Researcher: The binder covers a strand of a Bacillus spore photoproduct lyase family protein, along with the hydrophobic surface beside it.

The target sequence: GKTRFRFSVNADYVIKNFEPGTSPLANRIEAAGKIARAGYPLGFIVAPIYLHEGWQDGYYHMFERLDAELPLDVRDDITFEFIQHRFTKPA

The starting minibinder: EEEEEEEEEVRARVYFDKNGELSIEYEAEGDEGLSPFFLERIKKIEAAAEEQKDKSSRRAFRLAMYLFALPFFENQ

The predicted pose of the binder on its target:
Amino acid sequence: GKTRFRFSVNADYVIKNFEPGTSPLANRIEAAGKIARAGYPLGFIVAPIYLHEGWQDGYYHMFERLDAELPLDVRDDITFEFIQHRFTKPA
Amino acid sequence: EEEEEEEEEVRARVYFDKNGELSIEYEAEGDEGLSPFFLERIKKIEAAAEEQKDKSSRRAFRLAMYLFALPFFENQ
């Protein structure tokens, strides 16, 4: 079987403000698209999920870009991993 | 005797299985699985997405609804 390529993505706000010096979202999606067109399965890691002001729209926009730019035939075989730190011990 | 589990990684894996069915696997404090509350939210959102006339936008709604499968990541 083919190796699954994994790409880190996040909302534009998170990349711009907390990951300076890294590739912008559009470039990451373009690279993923090239790999998918070569026939490799994809995975995306959204870590950490940061609940910045406007996070719902930010992450929705991220998914819209993924949906718009990835080949339709690979989207049935994409995995997503969402990772967030949270407190699990209420008083 | 208090534990130091004040901070924990919560992970959700979302994918379509070999039958094309949506699968959501949660990992928080062990393998607790997806709660009935989140299952009902996902079903309601998917039903609303299925009623959309624009079939090309249906996959965008499905991807956005996977984000809603992370309600334990909601701002509290």
């Amino acid at each position: 079987g083919k190796t699954r390529f994994r790409f880190s993505v996040n909302a534009d706000y998170v990349i711009k403000n907390f990951e300076p010096g890294t590739s912008p979202l559009a470039n990451r999606i373009e690279a993923a698209g090239k790999i998918a067109r070569a026939g490799y399965p994809l995975g995306f890691i959204v870590a950490p999920i940061y609940l910045h002001e406007g996070w719902q729209d930010g992450y929705y926009h991220m998914f819209e870009r993924l949906d718009a730019e990835l080949p339709l035939d690979v989207r049935d075989d994409i995995t997503f991993e969402f990772i967030q730190h949270r407190f699990t011990k209420p008083a | 005797e208090e534990e130091e589990e004040e901070e924990e990684e919560v992970r959700a894996r979302v994918y379509f299985d070999k039958n094309g069915e949506l699968s959501i696997e949660y990992e928080a404090e062990g393998d607790e699985g997806l709660s009935p509350f989140f299952l009902e939210r996902i079903k309601k959102i998917e039903a609303a997405a299925e009623e959309q006339k624009d079939k090309s936008s249906r996959r965008a709604f499905r991807l956005a609804m996977y984000l809603f499968a992370l309600p334990f990541f909601e701002n509290q």

How do they meet?

Modeller: The binder's first strand pairs with the target's strand from Phe80 to Arg86, while its second helix rests against target Phe63, Phe80 and Phe82. All structures and binding changes here are computer predictions, not measurements. Each mutant makes swaps in the parent sequence, the best binder so far.

Researcher: What does alanine 12 to glycine do?

Modeller: It ranks worse. Ala12, in the first strand, forms a backbone hydrogen bond with target Phe82, whereas the mutant cannot be placed reliably. Glycine's flexibility probably loosens the strand.

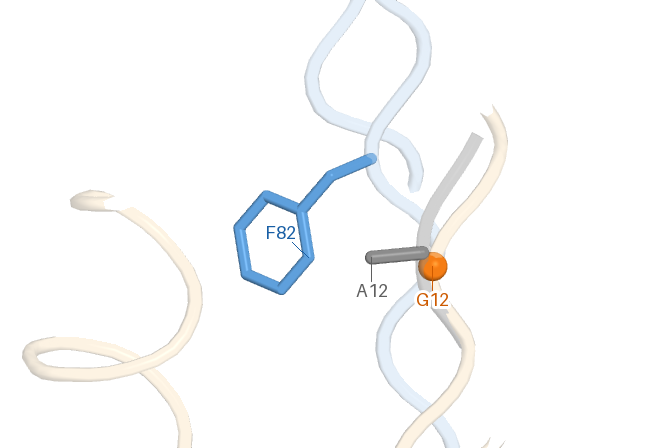
Alanine 12 to glycine beside target Phe82, with the old side chain gray, the new orange and target residues blue. Here and below, any dashes link polar atoms that lie close in one sampled model; the description keeps to bonds found in a majority of the models.

Researcher: And that swap with glutamate 3 to arginine, valine 14 to histidine and phenylalanine 61 to leucine?

Modeller: Predicted affinity falls. Val14 originally pairs with target Phe80 and touches Phe82, while binder positions 3 and 61 have no stable contacts. The new arrangement is uncertain, and glycine alone might explain the loss.

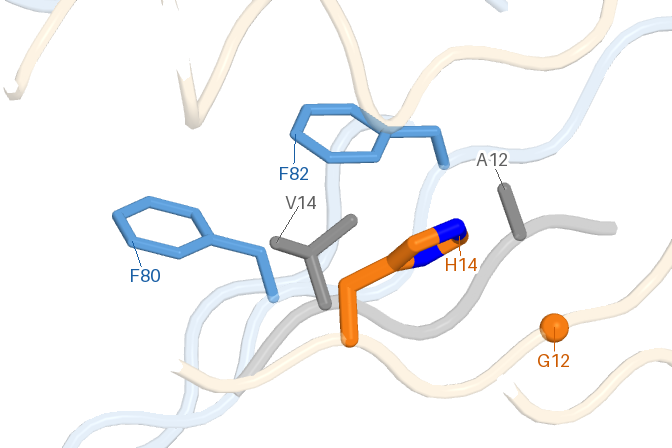
Valine 14 to histidine and alanine 12 to glycine, overlaid on the parent's pose near target Phe80 and Phe82.

Researcher: Leucine 63 to histidine with leucine 67 to alanine?

Modeller: The pair is predicted to be tolerated. These helix positions release target Phe80 and Phe63, but the binder shifts and its Phe68 meets target Ile49, perhaps compensating.

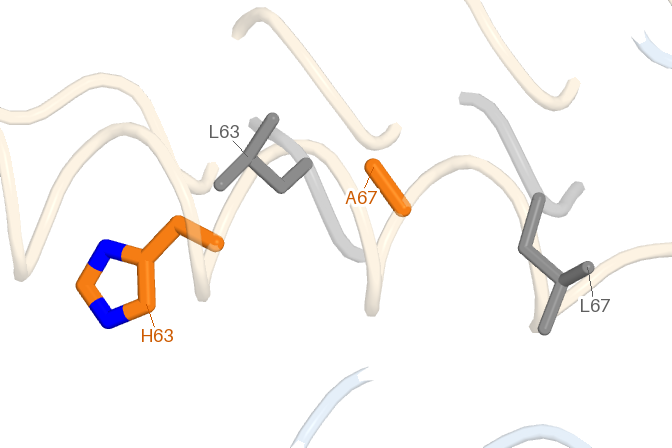
Leucine 63 to histidine and leucine 67 to alanine, with the old binder overlaid on the new pose.

Researcher: Alanine 12 to leucine with arginine 59 to lysine?

Modeller: Predicted affinity hardly moves. Leu12 keeps the backbone bond and adds packing against target Phe82, while loop position 59 loses a glancing contact with target Arg75.

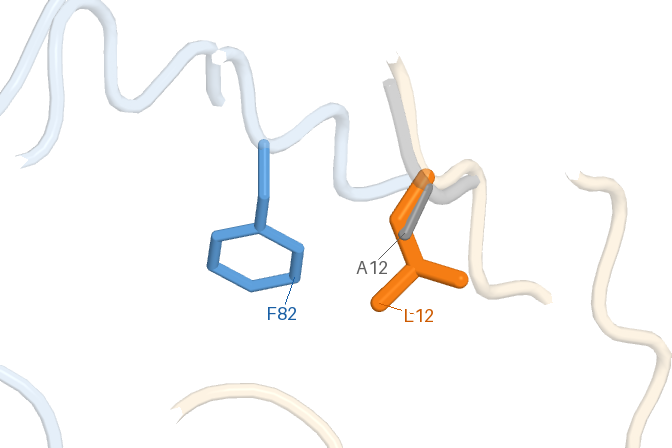
Alanine 12 to leucine beside target Phe82.

Researcher: What about glutamate 2 to alanine, arginine 13 to histidine, glutamate 29 to leucine and asparagine 75 to leucine?

Modeller: The mutant ranks about the same. It removes Arg13, which forms a salt bridge with target Glu81, but its placement is too uncertain to explain the result.

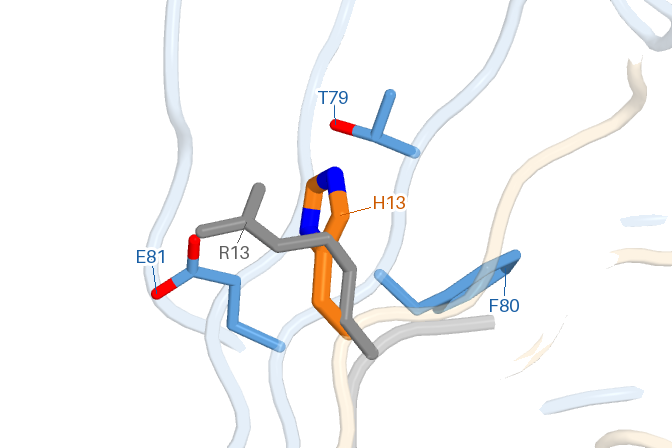
Arginine 13 to histidine near target Thr79, Phe80 and Glu81.

Researcher: Glutamate 6 to methionine, arginine 59 to proline, alanine 64 to phenylalanine and leucine 70 to tryptophan?

Modeller: The modelled interaction is about as strong. Of the original residues, only Leu70 makes substantial contact, with target Phe82. Where the replacements sit is unclear.

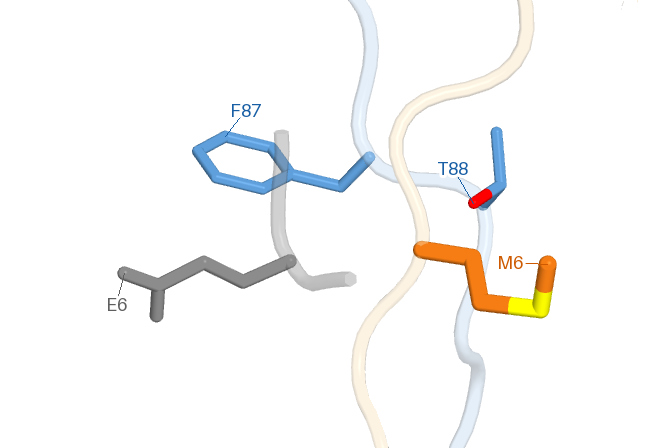
Glutamate 6 to methionine, overlaid on the parent's pose near target Phe87 and Thr88.

Researcher: Glutamate 5 to aspartate with alanine 64 to valine?

Modeller: They are predicted to be tolerated, though without a dependable binding geometry. Glu5 only grazes target Thr88 and Lys89, and Ala64 target Phe63, so there may be little to lose.

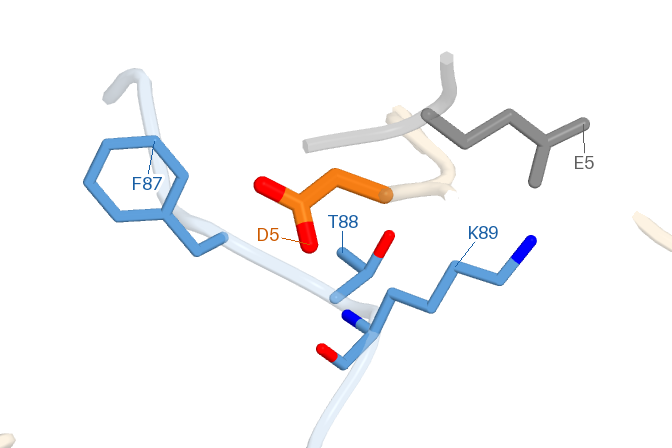
Glutamate 5 to aspartate, overlaid on the parent's pose near target Phe87, Thr88 and Lys89.

Researcher: Arginine 59 to serine, alone?

Modeller: The ranking is essentially unchanged. Arginine's light touch on target Arg75 seems dispensable, although serine's contacts are uncertain.

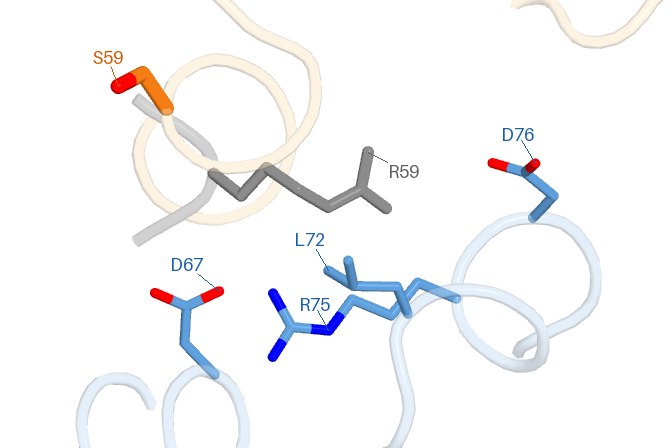
Arginine 59 to serine near target Asp67, Leu72, Arg75 and Asp76.

Researcher: And glutamate 6 to leucine?

Modeller: Predicted affinity stays level. This strand position goes from brushing the target to a backbone bond with its Thr88, and binder Glu3 pairs with target Lys89, without evident benefit. The starting design remains the parent sequence.

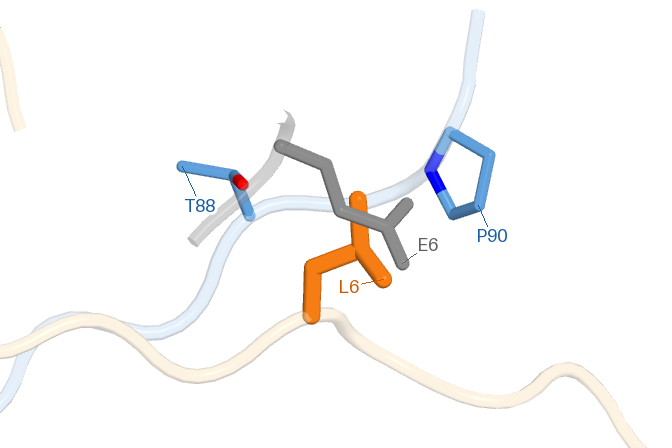
Glutamate 6 to leucine near target Thr88 and Pro90, with the old binder overlaid on the new pose.

Researcher: Valine 10 to glutamate, alanine 12 to leucine, alanine 60 to proline and phenylalanine 72 to isoleucine?

Modeller: The modelled interaction gets stronger, and this becomes the parent sequence. Both strand positions keep their backbone bonds, and where valine simply lies against target Arg86, Glu10 offers a complementary charge. The binder shifts, and two previously disengaged helix positions approach: Ile72 meets target Gln56, and Pro60 skims target Arg75. No single swap can take the credit.

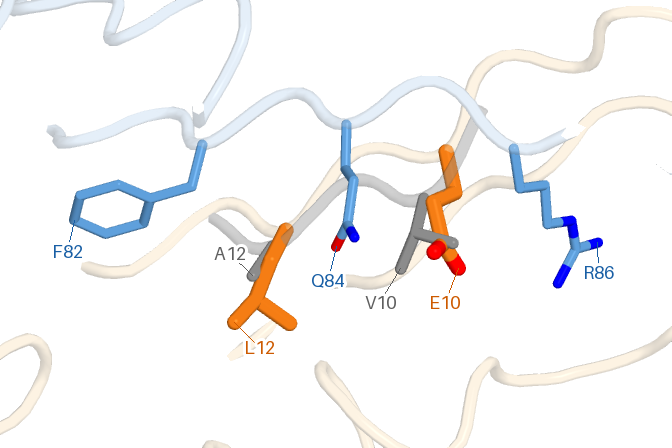
Valine 10 to glutamate and alanine 12 to leucine beside target Phe82, Gln84 and Arg86.

Researcher: From there, proline 71 to phenylalanine with isoleucine 72 to valine?

Modeller: Predicted affinity rises, and both carry forward. As the binder repositions, these helix residues leave target Gln56. Phe71 lies against target Ile49, Phe82 and Gln84, its backbone hydrogen bonding to the last, while Val72 meets target Ile49, Leu51 and Trp55. Burying this largely hydrophobic patch plausibly explains the gain.

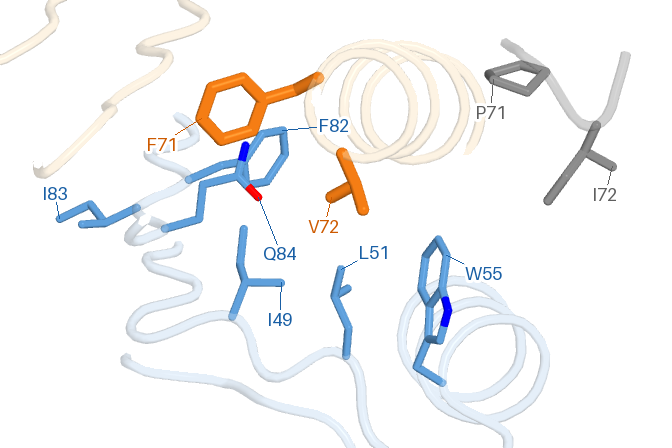
Proline 71 to phenylalanine and isoleucine 72 to valine near target Ile49, Leu51, Trp55, Phe82 and Gln84, with the old binder overlaid on the new pose.

Researcher: What does phenylalanine 71 to isoleucine do?

Modeller: It is predicted to be severely damaging. Ile71 retains only target Phe82, and binder Tyr15 and Phe16 lose hydrogen bonds to target Asp77, despite new packing elsewhere. Hydrophobicity alone seems insufficient: the ring probably spans a surface that the shorter, branched side chain cannot.

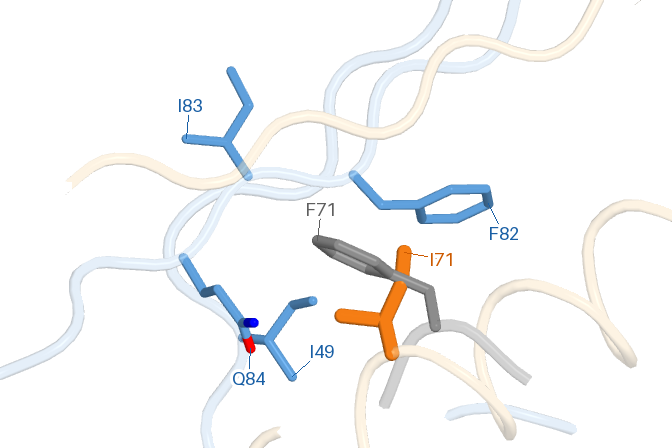
Phenylalanine 71 to isoleucine near target Ile49, Phe82 and Gln84.

Researcher: Glutamate 4 to arginine, glutamate 10 to aspartate, leucine 12 to tyrosine and aspartate 17 to proline?

Modeller: This is expected to be a far weaker binder. Positions 10 and 12 keep their contacts, and 4 and 17 remain marginal, but binder Phe16 loses target Val74 and binder Arg58 its salt bridge to target Asp73. Proline might distort the strand, though the contacts single out no culprit.

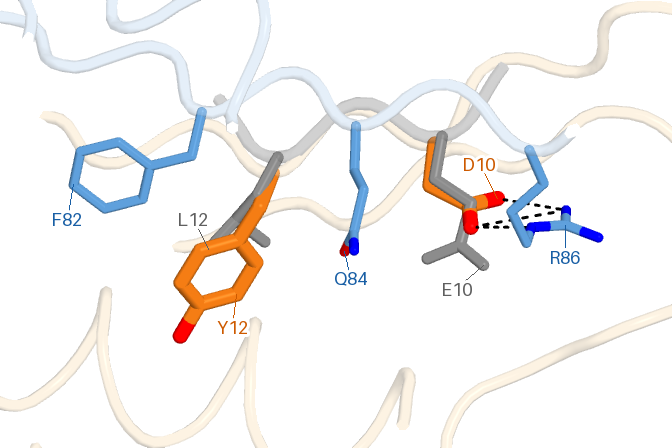
Glutamate 10 to aspartate and leucine 12 to tyrosine beside target Phe82, Gln84 and Arg86.

Researcher: And glutamate 10 to aspartate by itself?

Modeller: It ranks alongside the parent sequence, which stays. The shorter acid preserves the backbone bond to target Gln84 and the salt bridge to Arg86, suggesting that the preceding loss involves the other swaps.

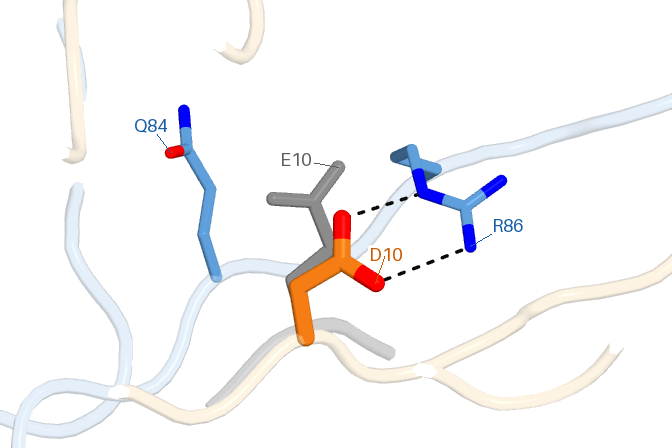
Glutamate 10 to aspartate beside target Gln84 and Arg86.

Researcher: Glutamate 6 to lysine?

Modeller: That is predicted to be advantageous and joins the parent sequence. Either residue bonds to target Thr88 through its backbone, so the differences lie elsewhere. Binder Glu8 gains a hydrogen bond to that threonine, and binder Lys55 and Arg58 form salt bridges with target Asp76, while some packing disappears. Lysine may act indirectly, easing repulsion within the glutamate-rich strand.

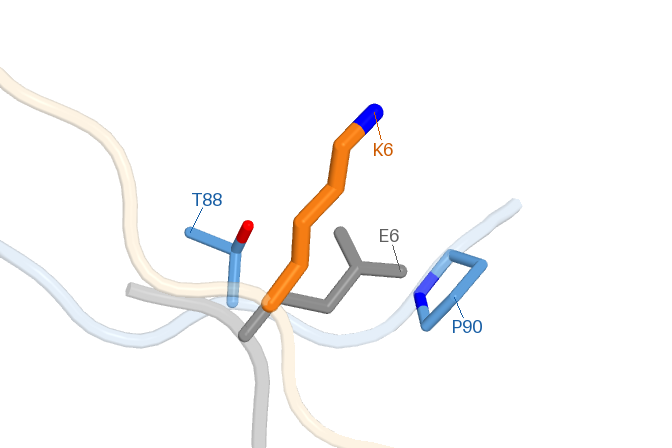
Glutamate 6 to lysine near target Thr88 and Pro90.

Researcher: Glutamate 8 to phenylalanine?

Modeller: The modelled interaction gets weaker. Backbone pairing survives, but the ring merely rests on target Arg86 and Thr88, where glutamate supplies a salt bridge and a hydrogen bond. The bridges to target Asp76 also vanish. This polar spot apparently prefers an acid.

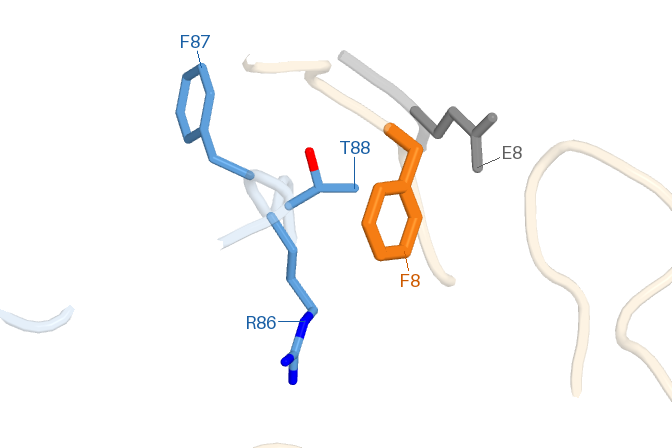
Glutamate 8 to phenylalanine beside target Arg86, Phe87 and Thr88.

Researcher: Arginine 13 to glycine, lysine 55 to serine, methionine 65 to phenylalanine and phenylalanine 68 to isoleucine?

Modeller: Predicted affinity falls. Positions 13 and 55 lose their salt bridges to target Glu81 and Asp76. In the helix, Phe65 adds target Tyr59, while Ile68 loses target Val46. Lost charge pairing, a floppier strand and altered packing could each contribute.

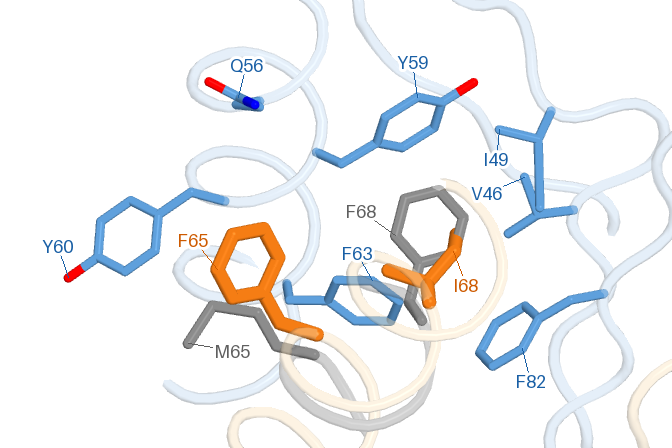
Methionine 65 to phenylalanine and phenylalanine 68 to isoleucine near target Val46, Ile49, Tyr59, Tyr60, Phe63 and Phe82.

Researcher: Which design ranks best overall?

Modeller: The one carrying Lys6, Glu10, Leu12, Pro60, Phe71 and Val72. It has a confidently modelled interface and is expected to be a far stronger binder than the starting design.

Its sequence: EEEEEKEEEERLRVYFDKNGELSIEYEAEGDEGLSPFFLERIKKIEAAAEEQKDKSSRRPFRLAMYLFALFVFENQ

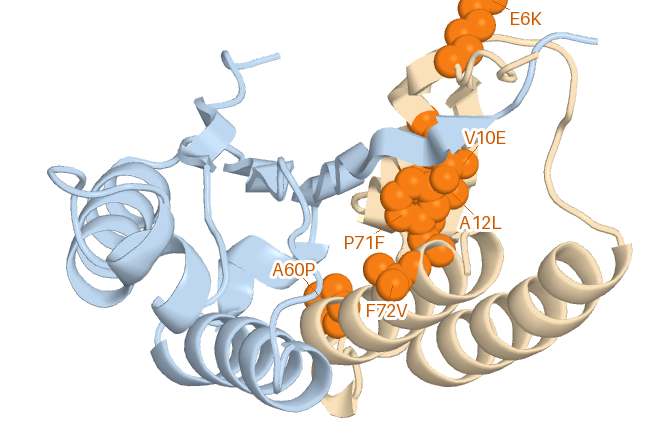
The final complex, with the target pale blue, the binder pale orange and side chains that differ from the start as orange spheres.

Researcher: So what does this target want from a binder?

Modeller: The predictions favor a strand whose positions 6 to 16 pair with the target's backbone from Thr88 to Ile78. Acids suit binder positions 8 and 10 beside target Arg86, and lysine outranks glutamate at 6. Binder Arg11 and Arg13 complement target Glu81, as binder Lys55 and Arg58 do target Asp76.

On the helix, they favor hydrophobic coverage, most clearly phenylalanine at 71 against target Ile49 and Phe82. Binder Phe61, Met65, Phe68 and Val72 extend that coverage, though their individual contributions are not isolated. The predictions argue against glycine in the pairing strand, phenylalanine in place of the acid at 8, and isoleucine in place of the ring at 71.